Residue replacements in an antibody Fv against the KCTD16 BTB domain

The target was the BTB domain of mouse KCTD16: EVIELNVGGQVYFTRHSTLISIPHSLLWKMFSPKRDTANDLAKDSKGRFFIDRDGFLFRYILDYLRDRQVVLPD

The starting Fv, numbered sequentially along each chain, was: VH: EVQLVESGGGLVQPGGSLRLSCAASGFTVSDYEIHWVRQAPGKGLEWVAYIDIGFGDIYYADSVKGRFTISADTSKNTAYLQMNSLRAEDTAVYYCARLGDYVLFGIPLGPAFDYWGQGTLVTVSS VL: DIQMTQSPSSLSASVGDRVTITCRASQSVSYSLAWYQQKPGKAPKLLIYSASSLQSGVPSRFSGSRSGTDFTLTISSLQPEDFATYYCQQAYSDPFTFGQGTKVEIK

Computed backbone of the complex, before any changes:
Amino acid sequence: EVIELNVGGQVYFTRHSTLISIPHSLLWKMFSPKRDTANDLAKDSKGRFFIDRDGFLFRYILDYLRDRQVVLPD
Amino acid sequence: EVQLVESGGGLVQPGGSLRLSCAASGFTVSDYEIHWVRQAPGKGLEWVAYIDIGFGDIYYADSVKGRFTISADTSKNTAYLQMNSLRAEDTAVYYCARLGDYVLFGIPLGPAFDYWGQGTLVTVSS
Amino acid sequence: DIQMTQSPSSLSASVGDRVTITCRASQSVSYSLAWYQQKPGKAPKLLIYSASSLQSGVPSRFSGSRSGTDFTLTISSLQPEDFATYYCQQAYSDPFTFGQGTKVEIK
């Protein structure tokens, strides 16, 4: 599932699984599927989830989360 | 400066009750998860419970479910652990700890217990 | 529940030695693993978070690594202040669980 984000005016598209990839993190709490917190989150005028942070630096956060999504041996 | 101070420990008989407090300073308790971790004499660390008052999350270890209740009072910036039906195996030093996060560009990532209180001893003995 | 198995339970070492402590998770915890140091009568102190990230104020002789469900804490050159008990802890799944601890003693 792809999520649209507006981070300080910069638009990002990312997978939901990326946002929730670190349990107990703020992003995990904001976007957890077991909570209706997604409906309580701020949205911009186009309905994108709004995060009041430096939008240009947010790309590094997404890259960090993506690098942590590795397939572990079972 | 971030501090956590536990209080309320003491000697209690089996079946008794005790209320522990975790007074926080240097941060707002509703912005973080507050956890209780205990350590029996000479033993390792055992996680007990947490509360995230901001998101409304509470979770208990199976060994304490139904007997312990975690809560927080934001006006006093304090978390509490109400311990009922105490047993000898509950004897331990009880720590409260903040689940800190690594902040990367203002977004918390990488939760870990970054600040701990000094602990308060609970002894359950007949 | 995810079980964390530390090895060894204790070790003796001399100042200057390289010390390696391992921790194995019973199932995936991704990178959500922390290492703590505890001295007698004191609260634990965070050393490593997210498997390999060094907490602020912790000497660079401490490092952490991950290979699948196997995690390693390394002290590159043991100092007198490093004689303590070390715990790993997963923060991936409720309930959080700790390894049983590794006591590092002076030889």
């Amino acid at each position: 599932e792809v999520i649209e984000l507006n981070v300080g005016g910069q638009v990002y598209f990312t997978r939901h699984s990326t946002l929730i990839s670190i349990p107990h993190s703020l992003l995990w709490k904001m976007f957890s599927p077991k909570r209706d917190t997604a409906n309580d989150l701020a949205k911009d005028s186009k309905g994108r989830f709004f995060i009041d942070r430096d939008g240009f630096l947010f790309r590094y956060i997404l890259d960090y989360l993506r690098d942590r999504q590795v397939v572990l041996p079972d | 400066e971030v501090q956590l101070v536990e209080s309320g420990g003491g000697l209690v008989q089996p079946g008794g009750s005790l209320r522990l407090s975790c007074a926080a300073s240097g941060f707002t308790v509703s912005d973080y998860e507050i956890h209780w971790v205990r350590q029996a004499p000479g033993k390792g660390l055992e996680w007990v419970a947490y509360i995230d008052i901001g998101f409304g999350d509470i979770y208990y270890a199976d060994s304490v479910k139904g007997r312990f209740t975690i809560s927080a009072d934001t006006s006093k910036n304090t978390a509490y652990l109400q311990m009922n039906s105490l047993r000898a195996e509950d004897t331990a030093v009880y720590y409260c700890a903040r689940l800190g996060d690594y902040v990367l560009f203002g977004i918390p990532l990488g939760p870990a217990f970054d600040y701990w209180g000094q602990g308060t001893l609970v002894t359950v003995s007949s | 529940d995810i079980q964390m198995t530390q090895s060894p339970s204790s070790l003796s070492a001399s100042v200057g030695d390289r010390v390696t402590i391992t921790c194995r998770a019973s199932q995936s915890v991704s990178y959500s693993l922390a290492w703590y140091q505890q001295k007698p009568g004191k609260a634990p102190k965070l050393l490593i978070y997210s498997a390999s990230s060094l907490q602020s104020g912790v000497p660079s002789r401490f490092s952490g690594s991950r290979s699948g469900t196997d995690f390693t804490l390394t002290i590159s050159s043991l100092q007198p202040e490093d004689f303590a008990t070390y715990y790993c802890q997963q923060a991936y799944s409720d309930p959080f669980t700790f390894g049983q601890g590794t006591k590092v003693e002076i030889k």

All structures and effects described here came from computation, not from experiment.

Versus the starting design, which was the first reference, heavy F105P with light S28T was predicted to bind about equally well. Heavy Phe105 in CDR-H3 had rested on target Leu57 and Ile61, and proline lost both contacts. The pose shifted and heavy Asp101 gained a hydrogen bond to the backbone of target Leu26, which may have compensated. Light position 28 made no lasting contact in either form.

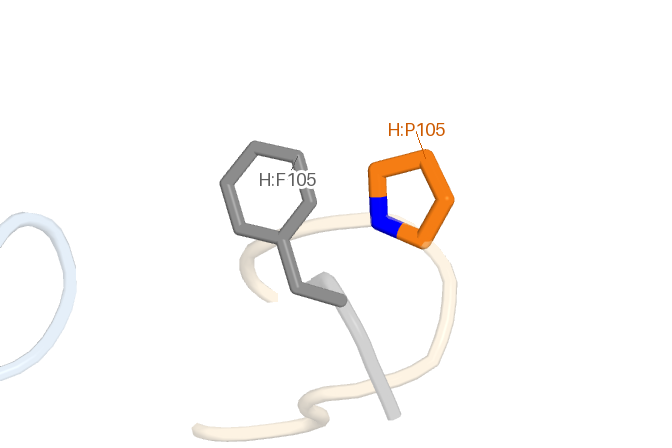
Heavy F105P, with the old binder laid onto the new pose, the old side chain gray and the new one orange; target residues, blue in other close-ups, are too distant to appear. Only one of the repeated predictions is pictured each time, with dashes for its possible hydrogen bonds; the text counts only contacts that most of the models share.

Introducing heavy F55L and light Y92S decreased the predicted affinity. In CDR-H2, leucine kept the contact with target Lys29 but traded Leu26 for Arg35. In CDR-L3, serine only grazed target Pro23, where the tyrosine ring had packed. The loss of either aromatic surface could have outweighed a new hydrogen bond from light Ser30 to the backbone of target Arg68.

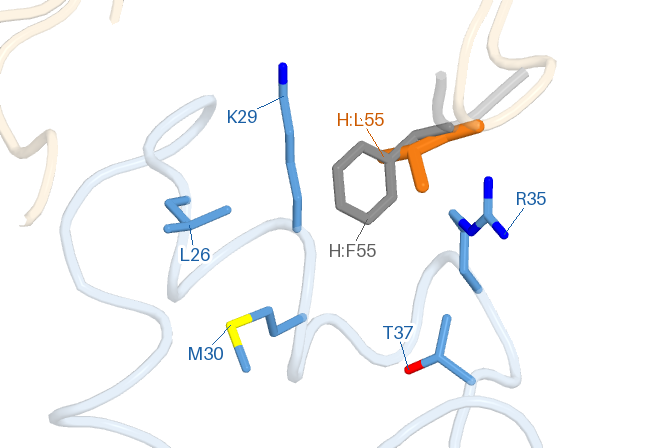
Heavy F55L with target Leu26, Lys29, Met30 and Arg35.

Our model estimated that light Y31H with light S53T did not appreciably change binding. Histidine in CDR-L1 lay against target Arg68, as tyrosine had, and also reached Val71, suggesting that either flat ring suited this spot. Light position 53 stayed clear of the target.

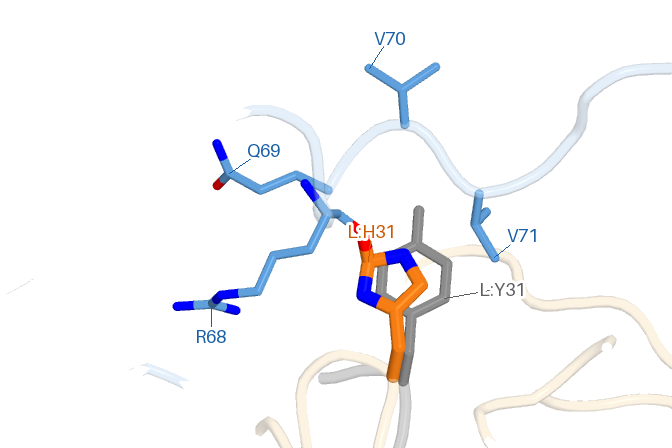
Light Y31H with target Arg68, Gln69, Val70 and Val71.

The computed affinity of the variant with heavy L109I and light V29F came out about even with the reference. Heavy Leu109 had touched target Ile22 and Tyr64, whereas isoleucine, which branches closer to the backbone, kept only Tyr64. A hydrogen bond from heavy Asp101 to the backbone of target Leu26 possibly made up the difference. Light position 29 had no stable contact before or after.

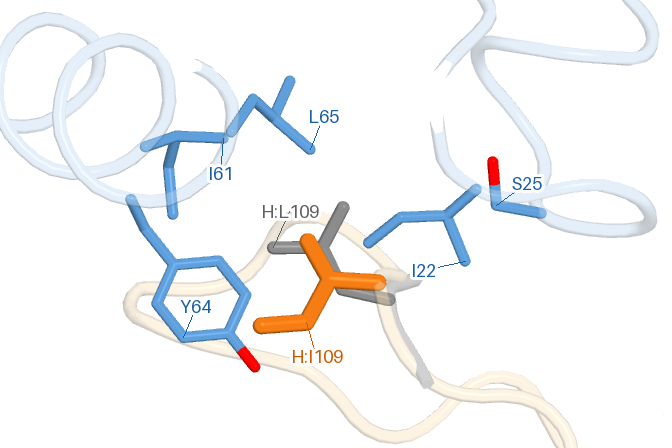
Heavy L109I with target Ile22, Ile61, Tyr64 and Leu65.

For the variant with heavy F55W and heavy P111G, predicted affinity was higher, and it became the reference. The larger tryptophan ring kept target Leu26 and Lys29 and extended to Met30 and Arg35, while its backbone hydrogen-bonded to Arg35. Glycine gave up the proline's contact with target His24. The pose shifted, and heavy Pro108 formed a backbone-to-backbone hydrogen bond with target Leu26. Either the broader ring or a more flexible CDR-H3 could have explained the gain.

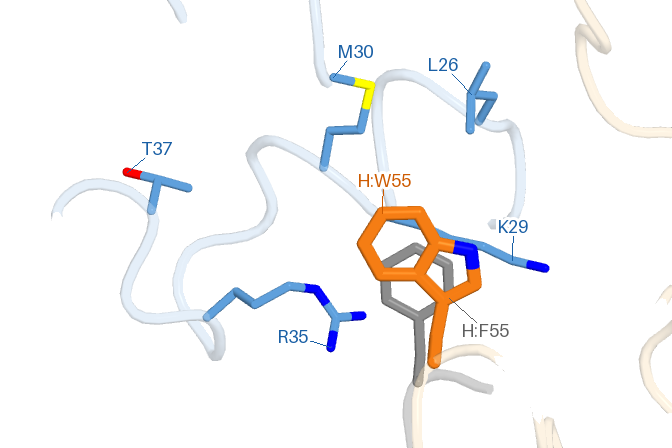
Heavy F55W with target Leu26, Lys29, Met30 and Arg35.

Heavy W55F and heavy F113L, applied to this reference, yielded a binder modelled as roughly equivalent, and neither was kept. Phenylalanine at heavy 55 still covered target Leu26, Lys29 and Met30 but lost Arg35. Heavy position 113 made no steady contact, while heavy Tyr102 gained packing against target Tyr64. Tryptophan therefore seemed dispensable in this combination.

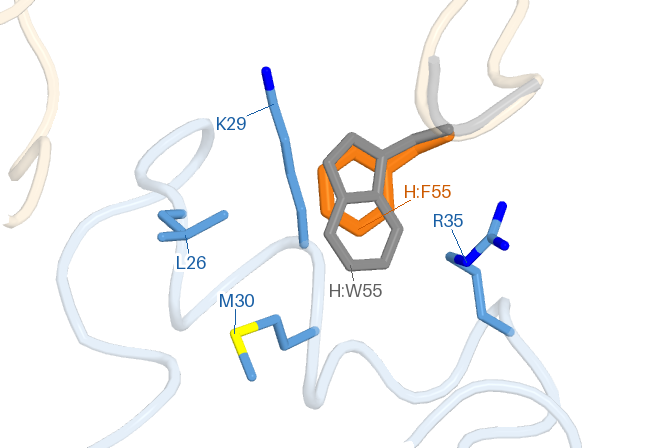
Heavy W55F with target Leu26, Lys29, Met30 and Arg35.

Versus the reference, light S30L with light F96L was predicted to bind far worse. Leucine at light 30 lay more fully against target Arg68 than serine had, but leucine at light 96 hardly reached target His24, where the phenylalanine had packed. Losing an aromatic partner for that histidine was a plausible cause, although the two replacements were not separated.

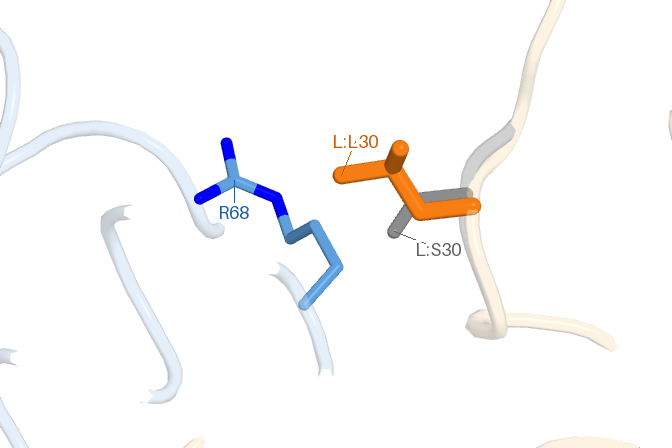
Light S30L with target Arg68, the old binder laid onto the new pose.

Introducing heavy L99T and light S30Q lowered the expected affinity. The shorter, more polar threonine lost the leucine's contact with target His24, and glutamine, like serine, only brushed target Arg68. The pose moved, bringing heavy Tyr102 and Phe105 onto target Leu26. Meanwhile heavy Leu104 left target Ile61 and Tyr64, and heavy Phe105 left target Leu57. The new contacts apparently did not repay the lost packing.

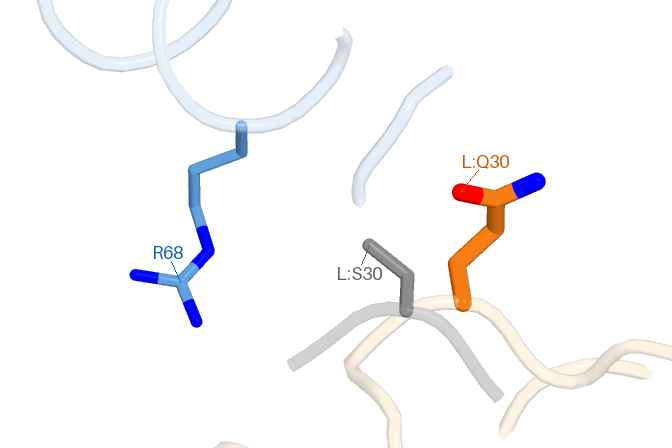
Light S30Q with target Arg68.

Our model estimated that heavy E33P with light A91E diminished binding. Heavy Glu33 in CDR-H1 had made a hydrogen bond to target His24 and a salt bridge with Lys29, and proline's side chain could supply neither. Light Asp94 also lost its hydrogen bond to target His24. Glutamate at light 91, like alanine, only skimmed target Pro23 and His24, so the broken polar network seemed the likelier cause.

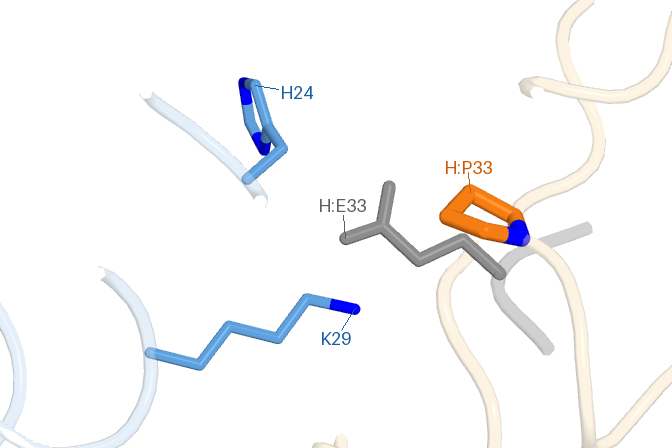
Heavy E33P with target His24 and Lys29.

The predicted affinity of the variant with heavy W55F and heavy Y102F came out about level with the reference, which stayed in place. This time phenylalanine at heavy 55 reproduced all of the tryptophan's contacts, including the backbone hydrogen bond to target Arg35. Heavy Phe102 settled against target Tyr64, which tyrosine had scarcely reached, without a clear net benefit.

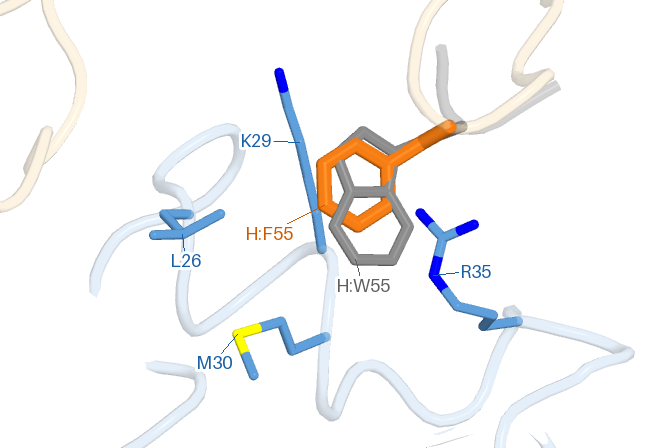
Heavy W55F beside target Leu26, Lys29, Met30 and Arg35.

For the variant with heavy D101F and heavy G110D, computed affinity was higher, and both replacements were carried forward. Heavy Gly110 had made only glancing contacts. Aspartate there packed against target Ile22, hydrogen-bonded to Tyr64 and formed a salt bridge with Arg68. Heavy Phe101 just brushed target His24 and Ser25, replacing an aspartate with no stable contact. Elsewhere, heavy Asp57 paired with target Lys29, and heavy Tyr102 packed against target Tyr64 and Val70. The well-matched carboxylate at heavy 110 offered the most direct explanation, but it was never tested alone.

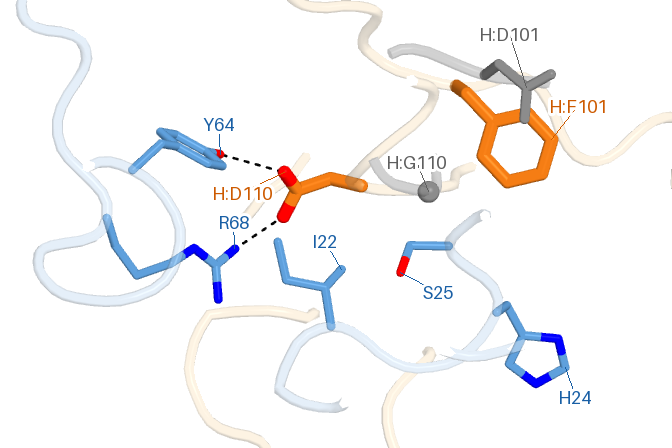
Heavy G110D and D101F with target Ile22, His24, Ser25, Tyr64 and Arg68.

Heavy D110Y and light A91W, applied to the new reference, yielded a much looser binder in the prediction. Tyrosine lay over target Ile22, His24 and Ser25 but gave up the polar bonds to Tyr64 and Arg68. Heavy Tyr102 lost its packing, and light Ser50 lost a hydrogen bond to target Arg68. Tryptophan at light 91 merely grazed target Pro23. The missing charge, crowding by the large rings, or both may have been responsible.

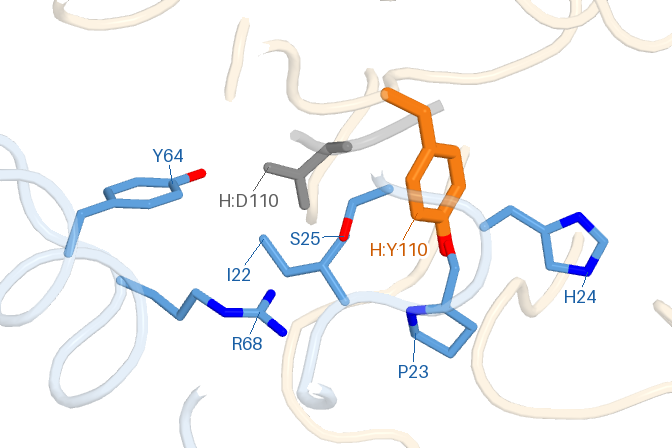
Heavy D110Y with target Ile22, His24, Ser25, Tyr64 and Arg68.

Versus the reference, heavy L109F with light Y92K was expected to bind far worse. Phenylalanine added target Ile61 and Leu65 to the leucine's contacts, but heavy Leu104 lost target Ile61, heavy Tyr102 lost target Val70, and heavy Asp57 lost its salt bridge with target Lys29. The bigger ring may have displaced its neighbours. Lysine exchanged the tyrosine's packing on target Pro23 for a hydrogen bond to the backbone of target Ser21. As with light Y92S, removing that ring accompanied a decline.

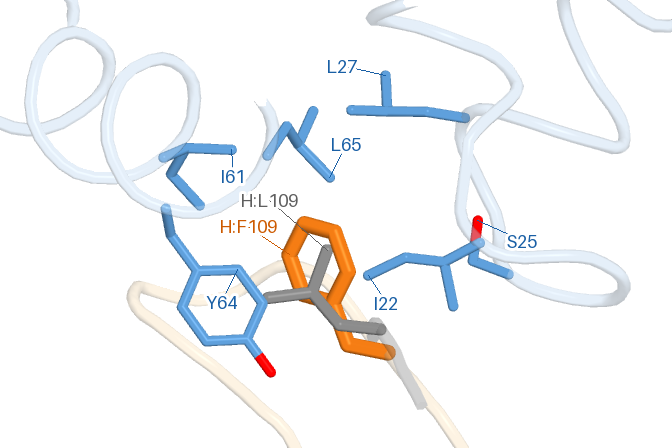
Heavy L109F with target Ile22, Ile61, Tyr64 and Leu65.

Introducing heavy Y102F and heavy F113L increased the predicted affinity, and this variant became the reference. Heavy Phe102 sat on target Tyr64 and Val70 just as tyrosine had, and heavy position 113 remained off the interface, so the contacts did not explain the gain. Each replacement had earlier made no net difference when paired with heavy W55F. Their value may have depended on each other, on heavy Trp55 or on the altered CDR-H3.

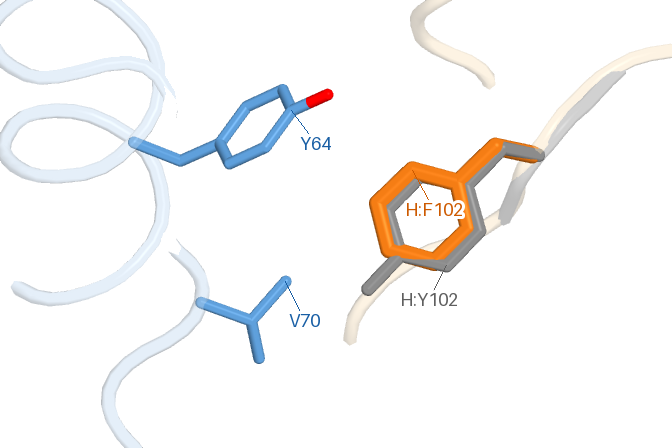
Heavy Y102F with target Tyr64 and Val70.

Our model estimated that heavy F101E with heavy F105G greatly diminished binding. By now heavy Phe105 spanned target Leu57, Tyr60, Ile61 and Pro73, and glycine left that hydrophobic patch almost uncovered. Glutamate at heavy 101 found no steady partner. Heavy Leu109 also lost target Ile22, and heavy Asp110 lost its hydrogen bond to target Tyr64. Since proline at heavy 105 had been tolerated in the starting design, the ring may have mattered more in this pose, or the glycine or glutamate may have unsettled the loop.

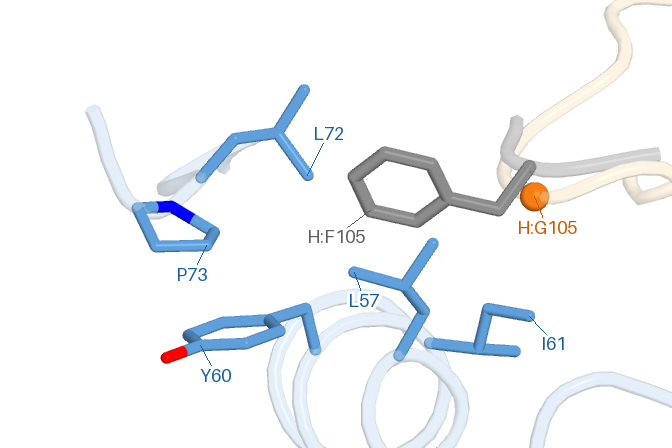
Heavy F105G with target Leu57, Tyr60, Ile61 and Pro73.

The modelled affinity of the variant with heavy G56S and light A91S came out about even, and the reference was retained. Heavy position 56 stayed out of contact, and serine at light 91 skimmed target Pro23 and His24 as alanine had. Heavy Tyr50 and light Asp94 gained polar bonds to target Lys34 while heavy Asp57 lost its salt bridge with target Arg35, perhaps an even exchange.

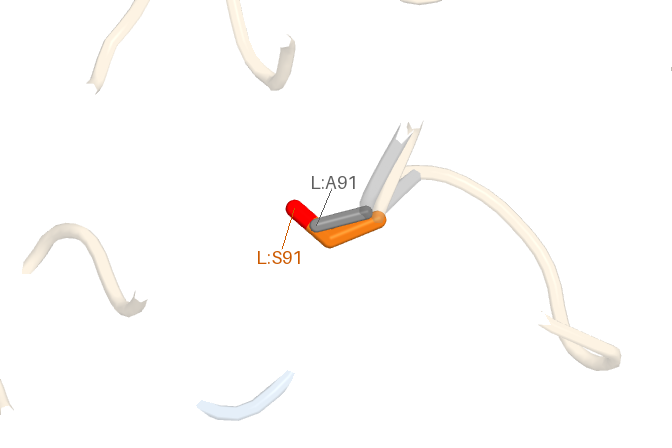
Light A91S, with no target residue near enough to be drawn.

The best design carried heavy F55W, D101F, Y102F, G110D, P111G and F113L with an unchanged light chain, and was predicted to bind far better than the start: VH: EVQLVESGGGLVQPGGSLRLSCAASGFTVSDYEIHWVRQAPGKGLEWVAYIDIGWGDIYYADSVKGRFTISADTSKNTAYLQMNSLRAEDTAVYYCARLGFFVLFGIPLDGALDYWGQGTLVTVSS VL: DIQMTQSPSSLSASVGDRVTITCRASQSVSYSLAWYQQKPGKAPKLLIYSASSLQSGVPSRFSGSRSGTDFTLTISSLQPEDFATYYCQQAYSDPFTFGQGTKVEIK

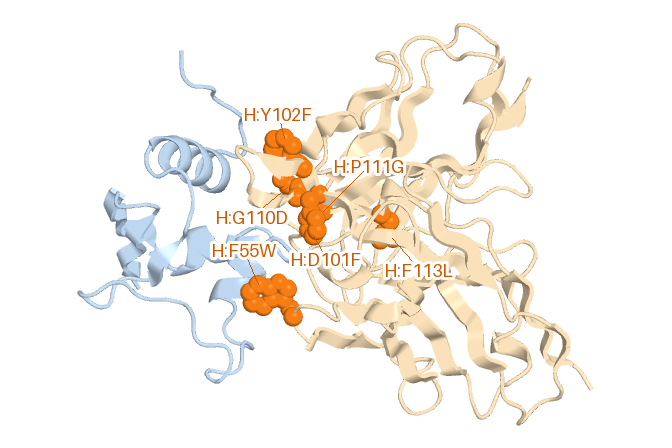
The whole final complex, with the target pale blue, the binder pale orange and the side chains that differ from the start as orange spheres.

Overall, the predictions favored a hydrophobic CDR-H3 spread over target Leu57, Ile61, Tyr64 and their neighbours, with phenylalanines at heavy 102 and 105 and aliphatic side chains at heavy 104, 107 and 109. Alongside these, heavy Asp110 engaged target Tyr64 and Arg68, and the backbone of heavy Pro108 bonded to that of target Leu26. Target Lys29 and Arg35 were best met by an acidic group of heavy Glu33, Asp52 and Asp57, with tryptophan or phenylalanine at heavy 55. Target His24 was held by hydrogen bonds from heavy Glu33 and light Asp94 and by packing from heavy Tyr50, heavy Leu99 and light Phe96, while light Tyr92 covered target Pro23.

The predictions disfavored variants that stripped these side chains from around target Pro23 and His24, removed the carboxylate at heavy 33 or 110, put glycine at heavy 105, or placed bulkier residues at heavy 109 or light 91. Because every variant paired two replacements, these preferences at single positions remained inferences.